# Designing a nanobody against a polyhydroxyalkanoic acid synthase

Target, polyhydroxyalkanoic acid synthase from Ignavibacteriota (possibly one domain of it): MSRIKKQFQTKYKADELKNWVSAELLPNPMLSQAINQAAWNGYDLFLDTKIGKGNIIIRDYLVDIDFELNFIGSMASKTIEDTLDQEFKKLESKK

Starting binder, a 119-residue nanobody: QVQLQESGGGLVQSGGSLRLSCAASRNSFRPYVMGWYRQAPGNQRELVASIRNEHGTYYVDSVKGRFTISRDIAENTVYLQMNSLNPEDTAVYYCKGLFGRGDRLNAYWGKGTQVTVSS

Folding the sequences together gives this model.
Amino acid sequence: MSRIKKQFQTKYKADELKNWVSAELLPNPMLSQAINQAAWNGYDLFLDTKIGKGNIIIRDYLVDIDFELNFIGSMASKTIEDTLDQEFKKLESKK
Amino acid sequence: QVQLQESGGGLVQSGGSLRLSCAASRNSFRPYVMGWYRQAPGNQRELVASIRNEHGTYYVDSVKGRFTISRDIAENTVYLQMNSLNPEDTAVYYCKGLFGRGDRLNAYWGKGTQVTVSS
């Protein structure tokens, strides 16, 4: 149906980003309520959710999100994208 | 795996209070976030409140100021204090947790507890 493809440039290295994804991004209430499963393979995170499936790929200074939304998720895509944008904005405003 | 058990539901008059508990079974899994959801007849299950740590709480607008989520890490238990209840709070309340070990996370749901608020 629809897809979220977003890249976020950050000032953090991959290890810091992986920790942040686990500690701050995944527990975000708008995101976590939909999560069924997640699995790390190194710095690649697979997500299985009620709204779709996809991956978060982490590299130094970069987070690449590629998510294929099902019909329900397509109706919520703006909220999901806004939530991601807010979280990455908060991340980059930290010192 | 992880089993979640809710308790504390029941019948209460409008304006009253209830305290829900959600106990997680003993396990080696790390809790990432715990939350309360509710489902009234004919509606979809909706998030009410979530907690990821002592600083990371979230509430939907309709319960802000009336409901408080908290956790007892030592007892592996999450609570929902519900004050100033009104009939629109009537629903089955579910506990959900996102837990992980190693490289994997999974969601677990409790079976639910009925909350009924009479006018």
């Amino acid at each position: 149906m629809s897809r979220i493809k977003k890249q976020f440039q950050t000032k953090y290295k991959a290890d810091e980003l992986k920790n942040w994804v686990s500690a701050e991004l995944l527990p975000n209430p708008m995101l976590s309520q939909a999560i069924n499963q997640a699995a790390w393979n190194g710095y690649d995170l697979f997500l299985d959710t009620k709204i779709g499936k996809g991956n978060i790929i982490i590299r130094d200074y970069l987070v690449d999100i590629d998510f294929e939304l099902n019909f329900i998720g397509s109706m919520a895509s703006k909220t999901i994208e806004d939530t991601l944008d807010q979280e990455f904005k908060k991340l980059e405003s930290k010192k | 795996q992880v089993q979640l058990q809710e308790s504390g539901g029941g019948l209460v008059q409008s304006g009253g209070s209830l305290r829900l508990s959600c106990a997680a079974s003993r396990n080696s899994f790390r809790p990432y976030v715990m939350g309360w959801y509710r489902q009234a007849p004919g509606n979809q299950r909706e998030l009410v409140a979530s907690i990821r740590n002592e600083h990371g709480t979230y509430y939907v607008d309709s319960v802000k100021g009336r409901f408080t989520i908290s956790r007892d890490i030592a007892e592996n238990t999450v609570y929902l204090q519900m004050n100033s209840l009104n009939p629109e709070d009537t629903a089955v309340y579910y506990c959900k947790g996102l837990f992980g070990r190693g490289d994997r996370l999974n969601a677990y749901w409790g079976k639910g507890t009925q909350v009924t608020v009479s006018s």

The site on the target runs from a helix (V21 to E24) through a loop (L26 to N28) and another helical stretch (P29 to A34), then past I35 into a strand (N36 to W40). Numbering is sequential along each chain and follows no antibody scheme.

All structures and binding effects here are computed, not measured. Each round makes a swap in the baseline, the best design so far, and is compared with it.

## Round 1: Y32H

Binder Y32, in CDR1, rests against target S22. What does a histidine do here?

Prediction: Affinity falls. H32 still touches S22, but binder L47 loses contact with target Q33. The smaller, more polar ring may cover this helix less well.

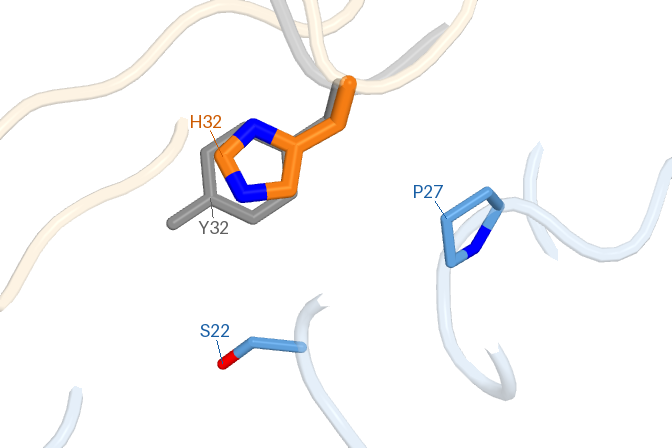
Y32H near target S22 and P27, with the old side chain in gray, the new one in orange and target residues in blue. These views use one predicted model apiece and draw its polar contacts as dashes; the discussion ignores those that don't recur across predictions.

## Round 2: V33H

Binder V33, also in CDR1, only grazes target P27 and S32. How does histidine compare?

Prediction: The modelled interface deteriorates sharply. H33 packs against both residues and salt bridges appear elsewhere, but binder K96 loses its hydrogen bond to target I35, and binder L47 and R104 lose packing. The ring probably nudges the binder out of position.

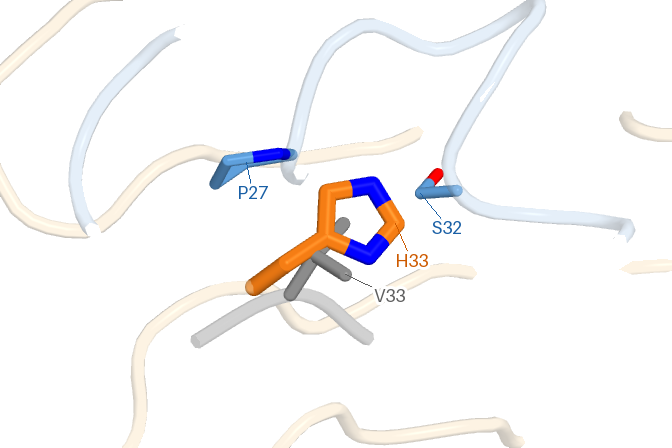
V33H with target P27 and S32.

## Round 3: Y58L

In CDR2, binder Y58 lies against target P29 and M30. What happens with leucine?

Prediction: The swap is strongly disfavored by the calculation, which finds no reliable binding arrangement. Proline and methionine both pack well against aromatic rings, so leucine may lack the flat face this patch needs.

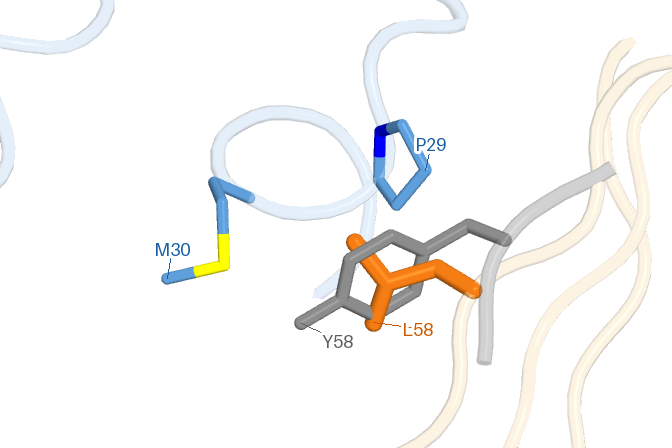
Y58L with target P29 and M30.

## Round 4: A107W

Binder A107, in CDR3, touches target N36 and hydrogen-bonds with it, backbone to backbone. What is the effect of tryptophan?

Prediction: The variant scores far below the baseline, and its placement on the target is uncertain. Backbone pairing holds the chains close, likely leaving no room for so large a side chain.

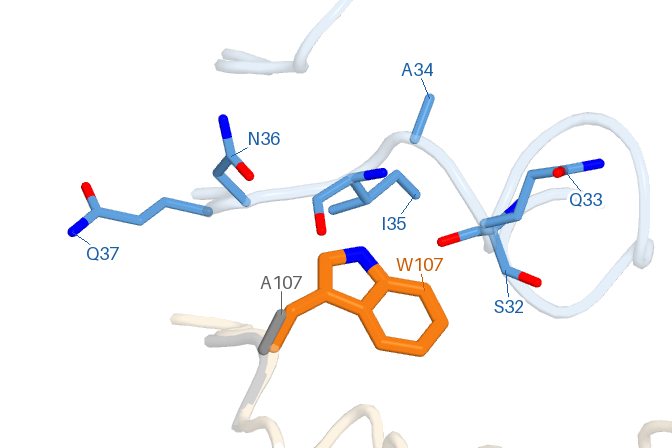
A107W laid onto the earlier design's pose, with target S32 through Q37.

## Round 5: R104V

Binder R104, in CDR3, leans on target A39. How does valine fare?

Prediction: Affinity rises, and R104V joins the baseline. V104 packs against target Q37. Binder Y32 reaches target A23 and binder D103 forms a salt bridge with target K18, although binder L105 stops packing against target A38. Valine favors strand geometry, which may suit a segment paired with the target's strand.

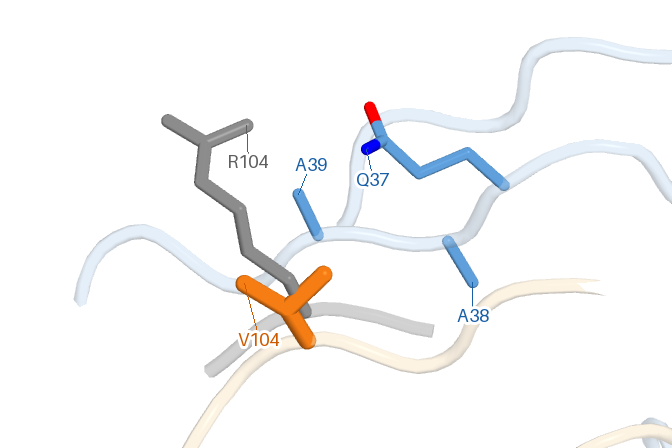
R104V with target Q37, A38 and A39.

## Round 6: S50D

Binder S50, in CDR2, just brushes target P29. What follows from an aspartate?

Prediction: The effect is strongly negative, with no dependable model of the complex. A charge beside the nonpolar proline would probably shed water without finding a partner.

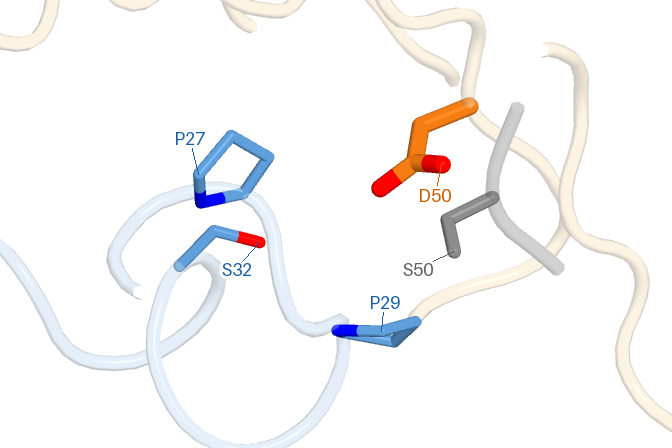
S50D with target P27, P29 and S32.

## Round 7: K96Y

Binder K96, at the base of CDR3, hydrogen-bonds to the backbone of target S32, Q33 and I35. What does tyrosine make of this spot?

Prediction: The design scores below the baseline. Y96 touches S32 and bonds to its backbone, but the other bonds go, as does the packing of binder A107 against target N36. Lysine's ammonium group can serve several carbonyls at a helix end, which a hydroxyl likely cannot match.

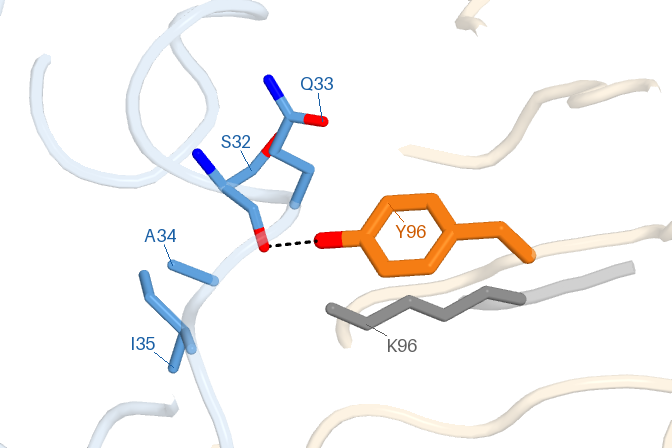
K96Y with target S32, Q33, A34 and I35.

## Round 8: V33L

In the current baseline, binder V33 packs against target P27. What changes with leucine?

Prediction: Affinity falls steeply. L33 still touches P27, so the contacts do not explain the drop. Valine's compact, branched shape may matter more than nonpolar character alone.

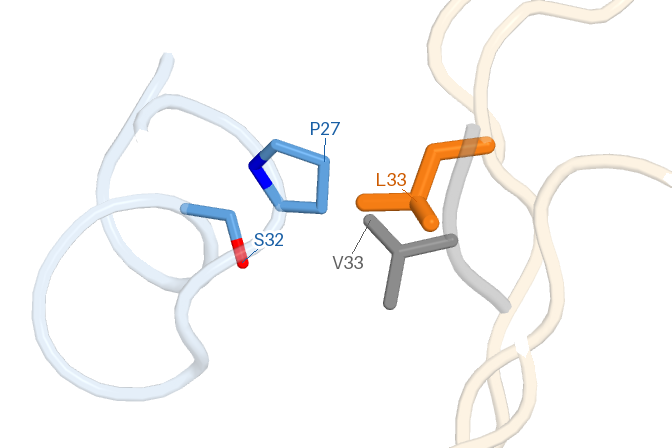
V33L with target P27 and S32.

## Round 9: Y58K

Binder Y58 covers target P29 and M30. How does lysine perform there?

Prediction: The effect is large and negative, and the binder has no well-defined position on the target. Like leucine, lysine has no ring to lay over this patch, and it adds a charge.

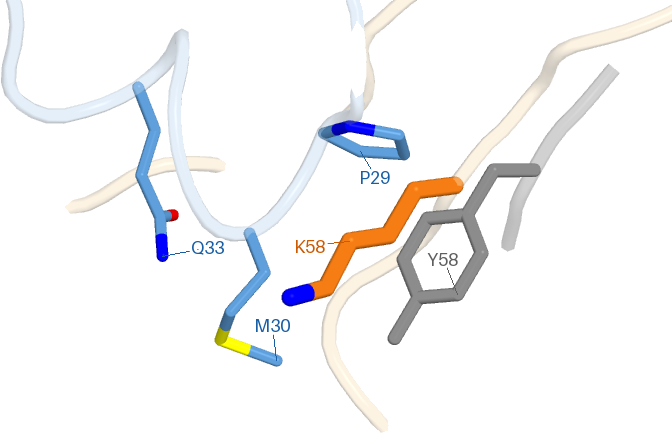
Y58K with target P29, M30 and Q33.

## Round 10: Y32L

Binder Y32 now touches target S22 and A23. What does leucine bring?

Prediction: The calculation disfavors the swap. L32 leaves those residues for target P27. Binder L98 and L105 gain packing, but binder D103 loses its salt bridge to target K18. Taken with histidine, this suggests that tyrosine's length helps it engage the helix.

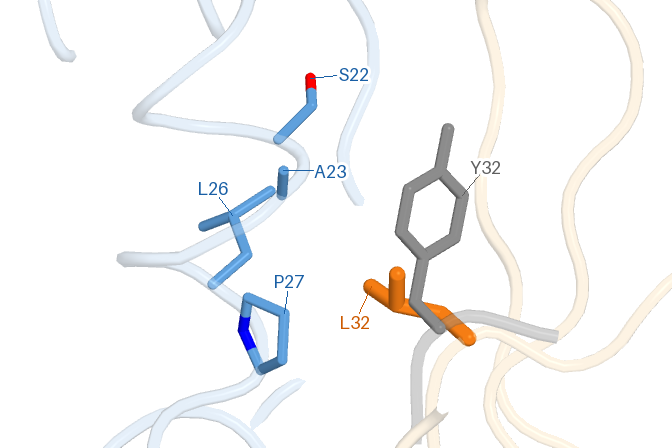
Y32L with target S22, A23, L26 and P27.

## Round 11: V104E

Binder V104 sits against target Q37. What if it becomes glutamate?

Prediction: The modelled interface deteriorates. E104 makes no lasting target contact, and binder N106 loses its hydrogen bond to Q37, though binder L105 regains packing against target A38. Both long, charged residues trail valine here, pointing to a preference for a compact strand former.

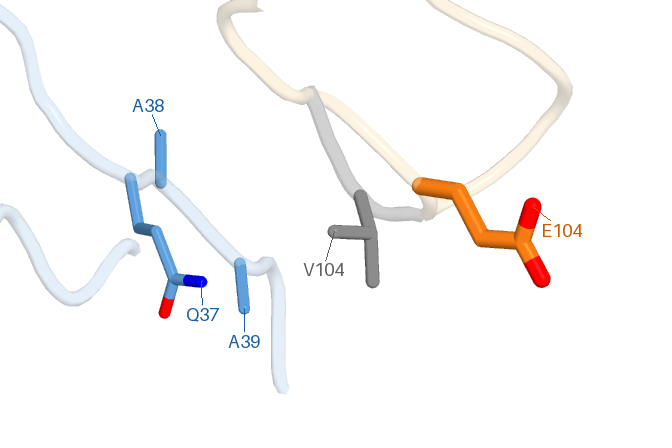
V104E with target Q37, A38 and A39.

## Round 12: L105I

Binder L105, in CDR3, pairs its backbone with that of target A38. How does its isomer isoleucine compare?

Prediction: The swap is favored by the calculation and is carried forward. I105 keeps the backbone bond and packs against A38, while binder L98 gains contact with target S32. Binder Y32 and D103 lose their contacts with target A23 and K18, respectively. Like valine, isoleucine branches next to the backbone and may steady the strand.

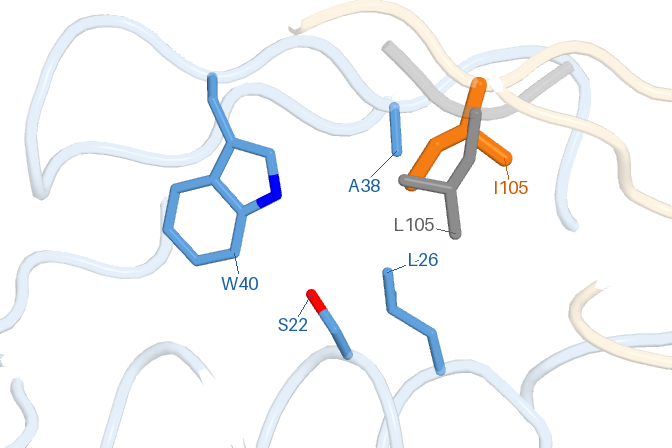
L105I with target S22, L26, A38 and W40.

## Round 13: G100A

Binder G100, in CDR3, has no lasting contact with the target. What does adding a methyl group do?

Prediction: The effect is positive, so G100A enters the baseline. A100 also stays clear of the target, but binder Y32 gains a hydrogen bond to the backbone of target S22 and packs against target L26 and P27. The benefit seems indirect, perhaps from a stiffer CDR3 that helps position CDR1.

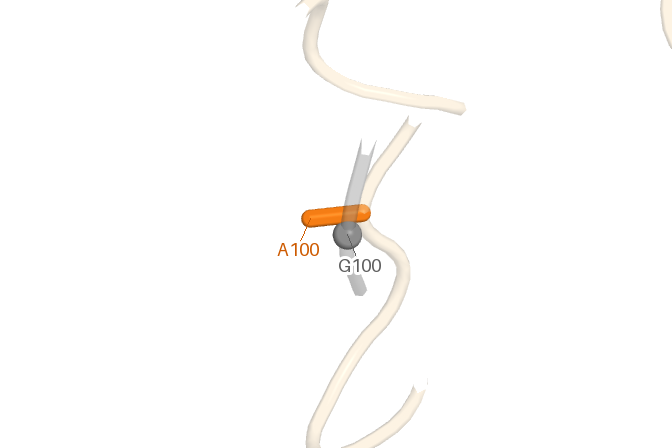
G100A, with no target residue close enough to be drawn.

## Round 14: K96S

Binder K96 now bonds to the backbone of target Q33 and I35. What happens with serine?

Prediction: Affinity drops. S96 holds no persistent contact with the target, and binder Y58 slips off target M30. Serine is probably too short, and like tyrosine it lacks lysine's charged tip.

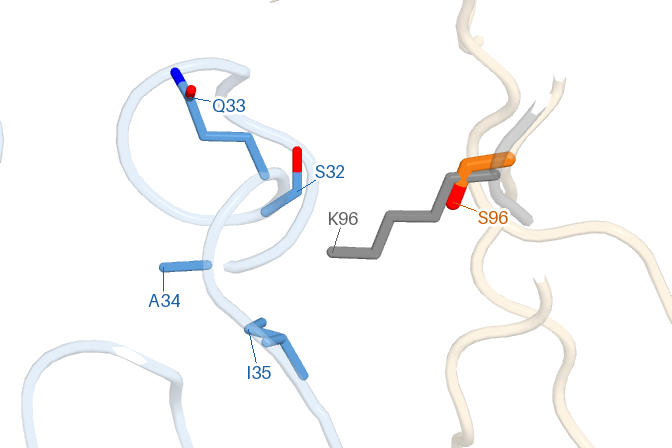
K96S with target S32, Q33, A34 and I35.

## Round 15: L98Q

Binder L98, in CDR3, nestles against target S32 and I35. How does glutamine fare?

Prediction: The variant scores far below the baseline, even though Q98 hydrogen-bonds to S32 and to the backbone of both residues. These bonds probably fail to repay the cost of burying an amide and giving up nonpolar packing.

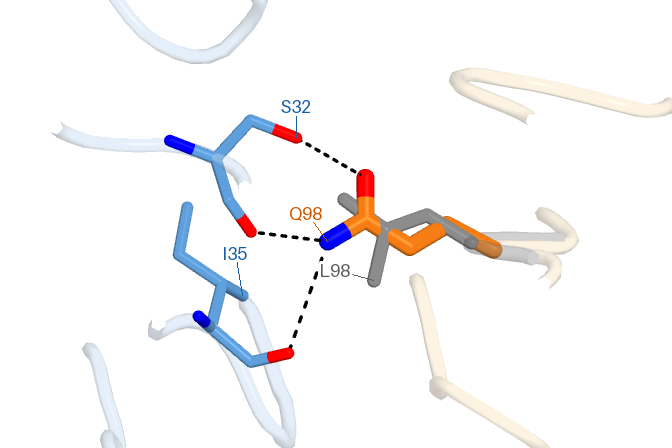
L98Q with target S32 and I35.

## Round 16: V33S

Binder V33 now packs against target P27 and S32. What is the effect of serine?

Prediction: The modelled interface deteriorates badly. S33 keeps only P27, and binder Y32 loses its hydrogen bond to target S22 and its packing against target L26 and P27. Binder R52 gains a salt bridge to target E87 but approaches the like-charged target K90. With larger and smaller replacements all far behind, valine appears to be a close fit.

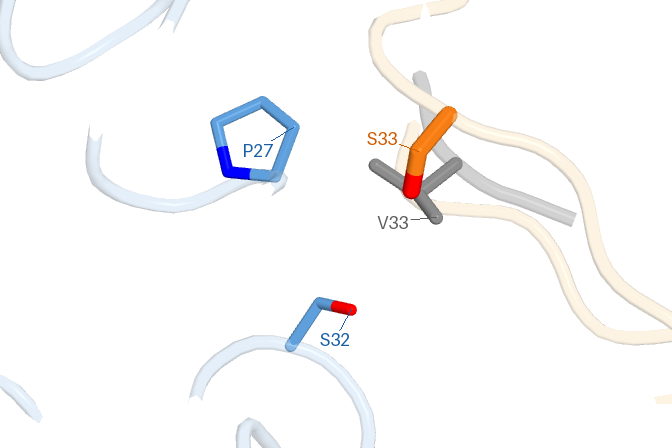
V33S with target P27 and S32.

## The resulting design

The best design overall carries G100A/R104V/L105I. It scores far above the starting nanobody in the calculation, and its interface is modelled with confidence.

Final sequence: QVQLQESGGGLVQSGGSLRLSCAASRNSFRPYVMGWYRQAPGNQRELVASIRNEHGTYYVDSVKGRFTISRDIAENTVYLQMNSLNPEDTAVYYCKGLFARGDVINAYWGKGTQVTVSS

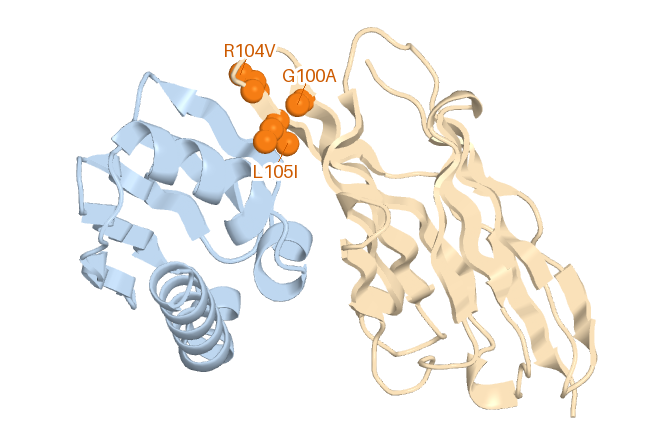
The whole final complex, with the target in pale blue, the binder in pale orange and the side chains that differ from the start as orange spheres.

## What this target wants from a binder

The predictions favor a CDR3 that runs alongside the target's strand, with binder D103, I105 and A107 pairing their backbones with target W40, A38 and N36, and binder N106 bonding to target Q37. Branched, nonpolar strand formers do best at binder 104 and 105, and alanine is preferred to glycine at 100.

Over the helices and loop, the predictions favor binder Y32 against target S22, L26 and P27, a snug V33 against target P27 and S32, and aromatic Y58 over target P29 and M30. Binder 96 calls for lysine to reach the target's backbone, and 98 for nonpolar leucine beside target I35. Binder R52 forms a salt bridge with target E24, and framework Y37 and L47 touch target Q33, but these binder positions are untested.

The calculations argue against great bulk at binder 107, a negative charge at 50 or 104, loss of the ring at 58, and resizing 33. They also warn against trading nonpolar packing for hydrogen bonds at 98, where new polar contacts come with much weaker predicted binding.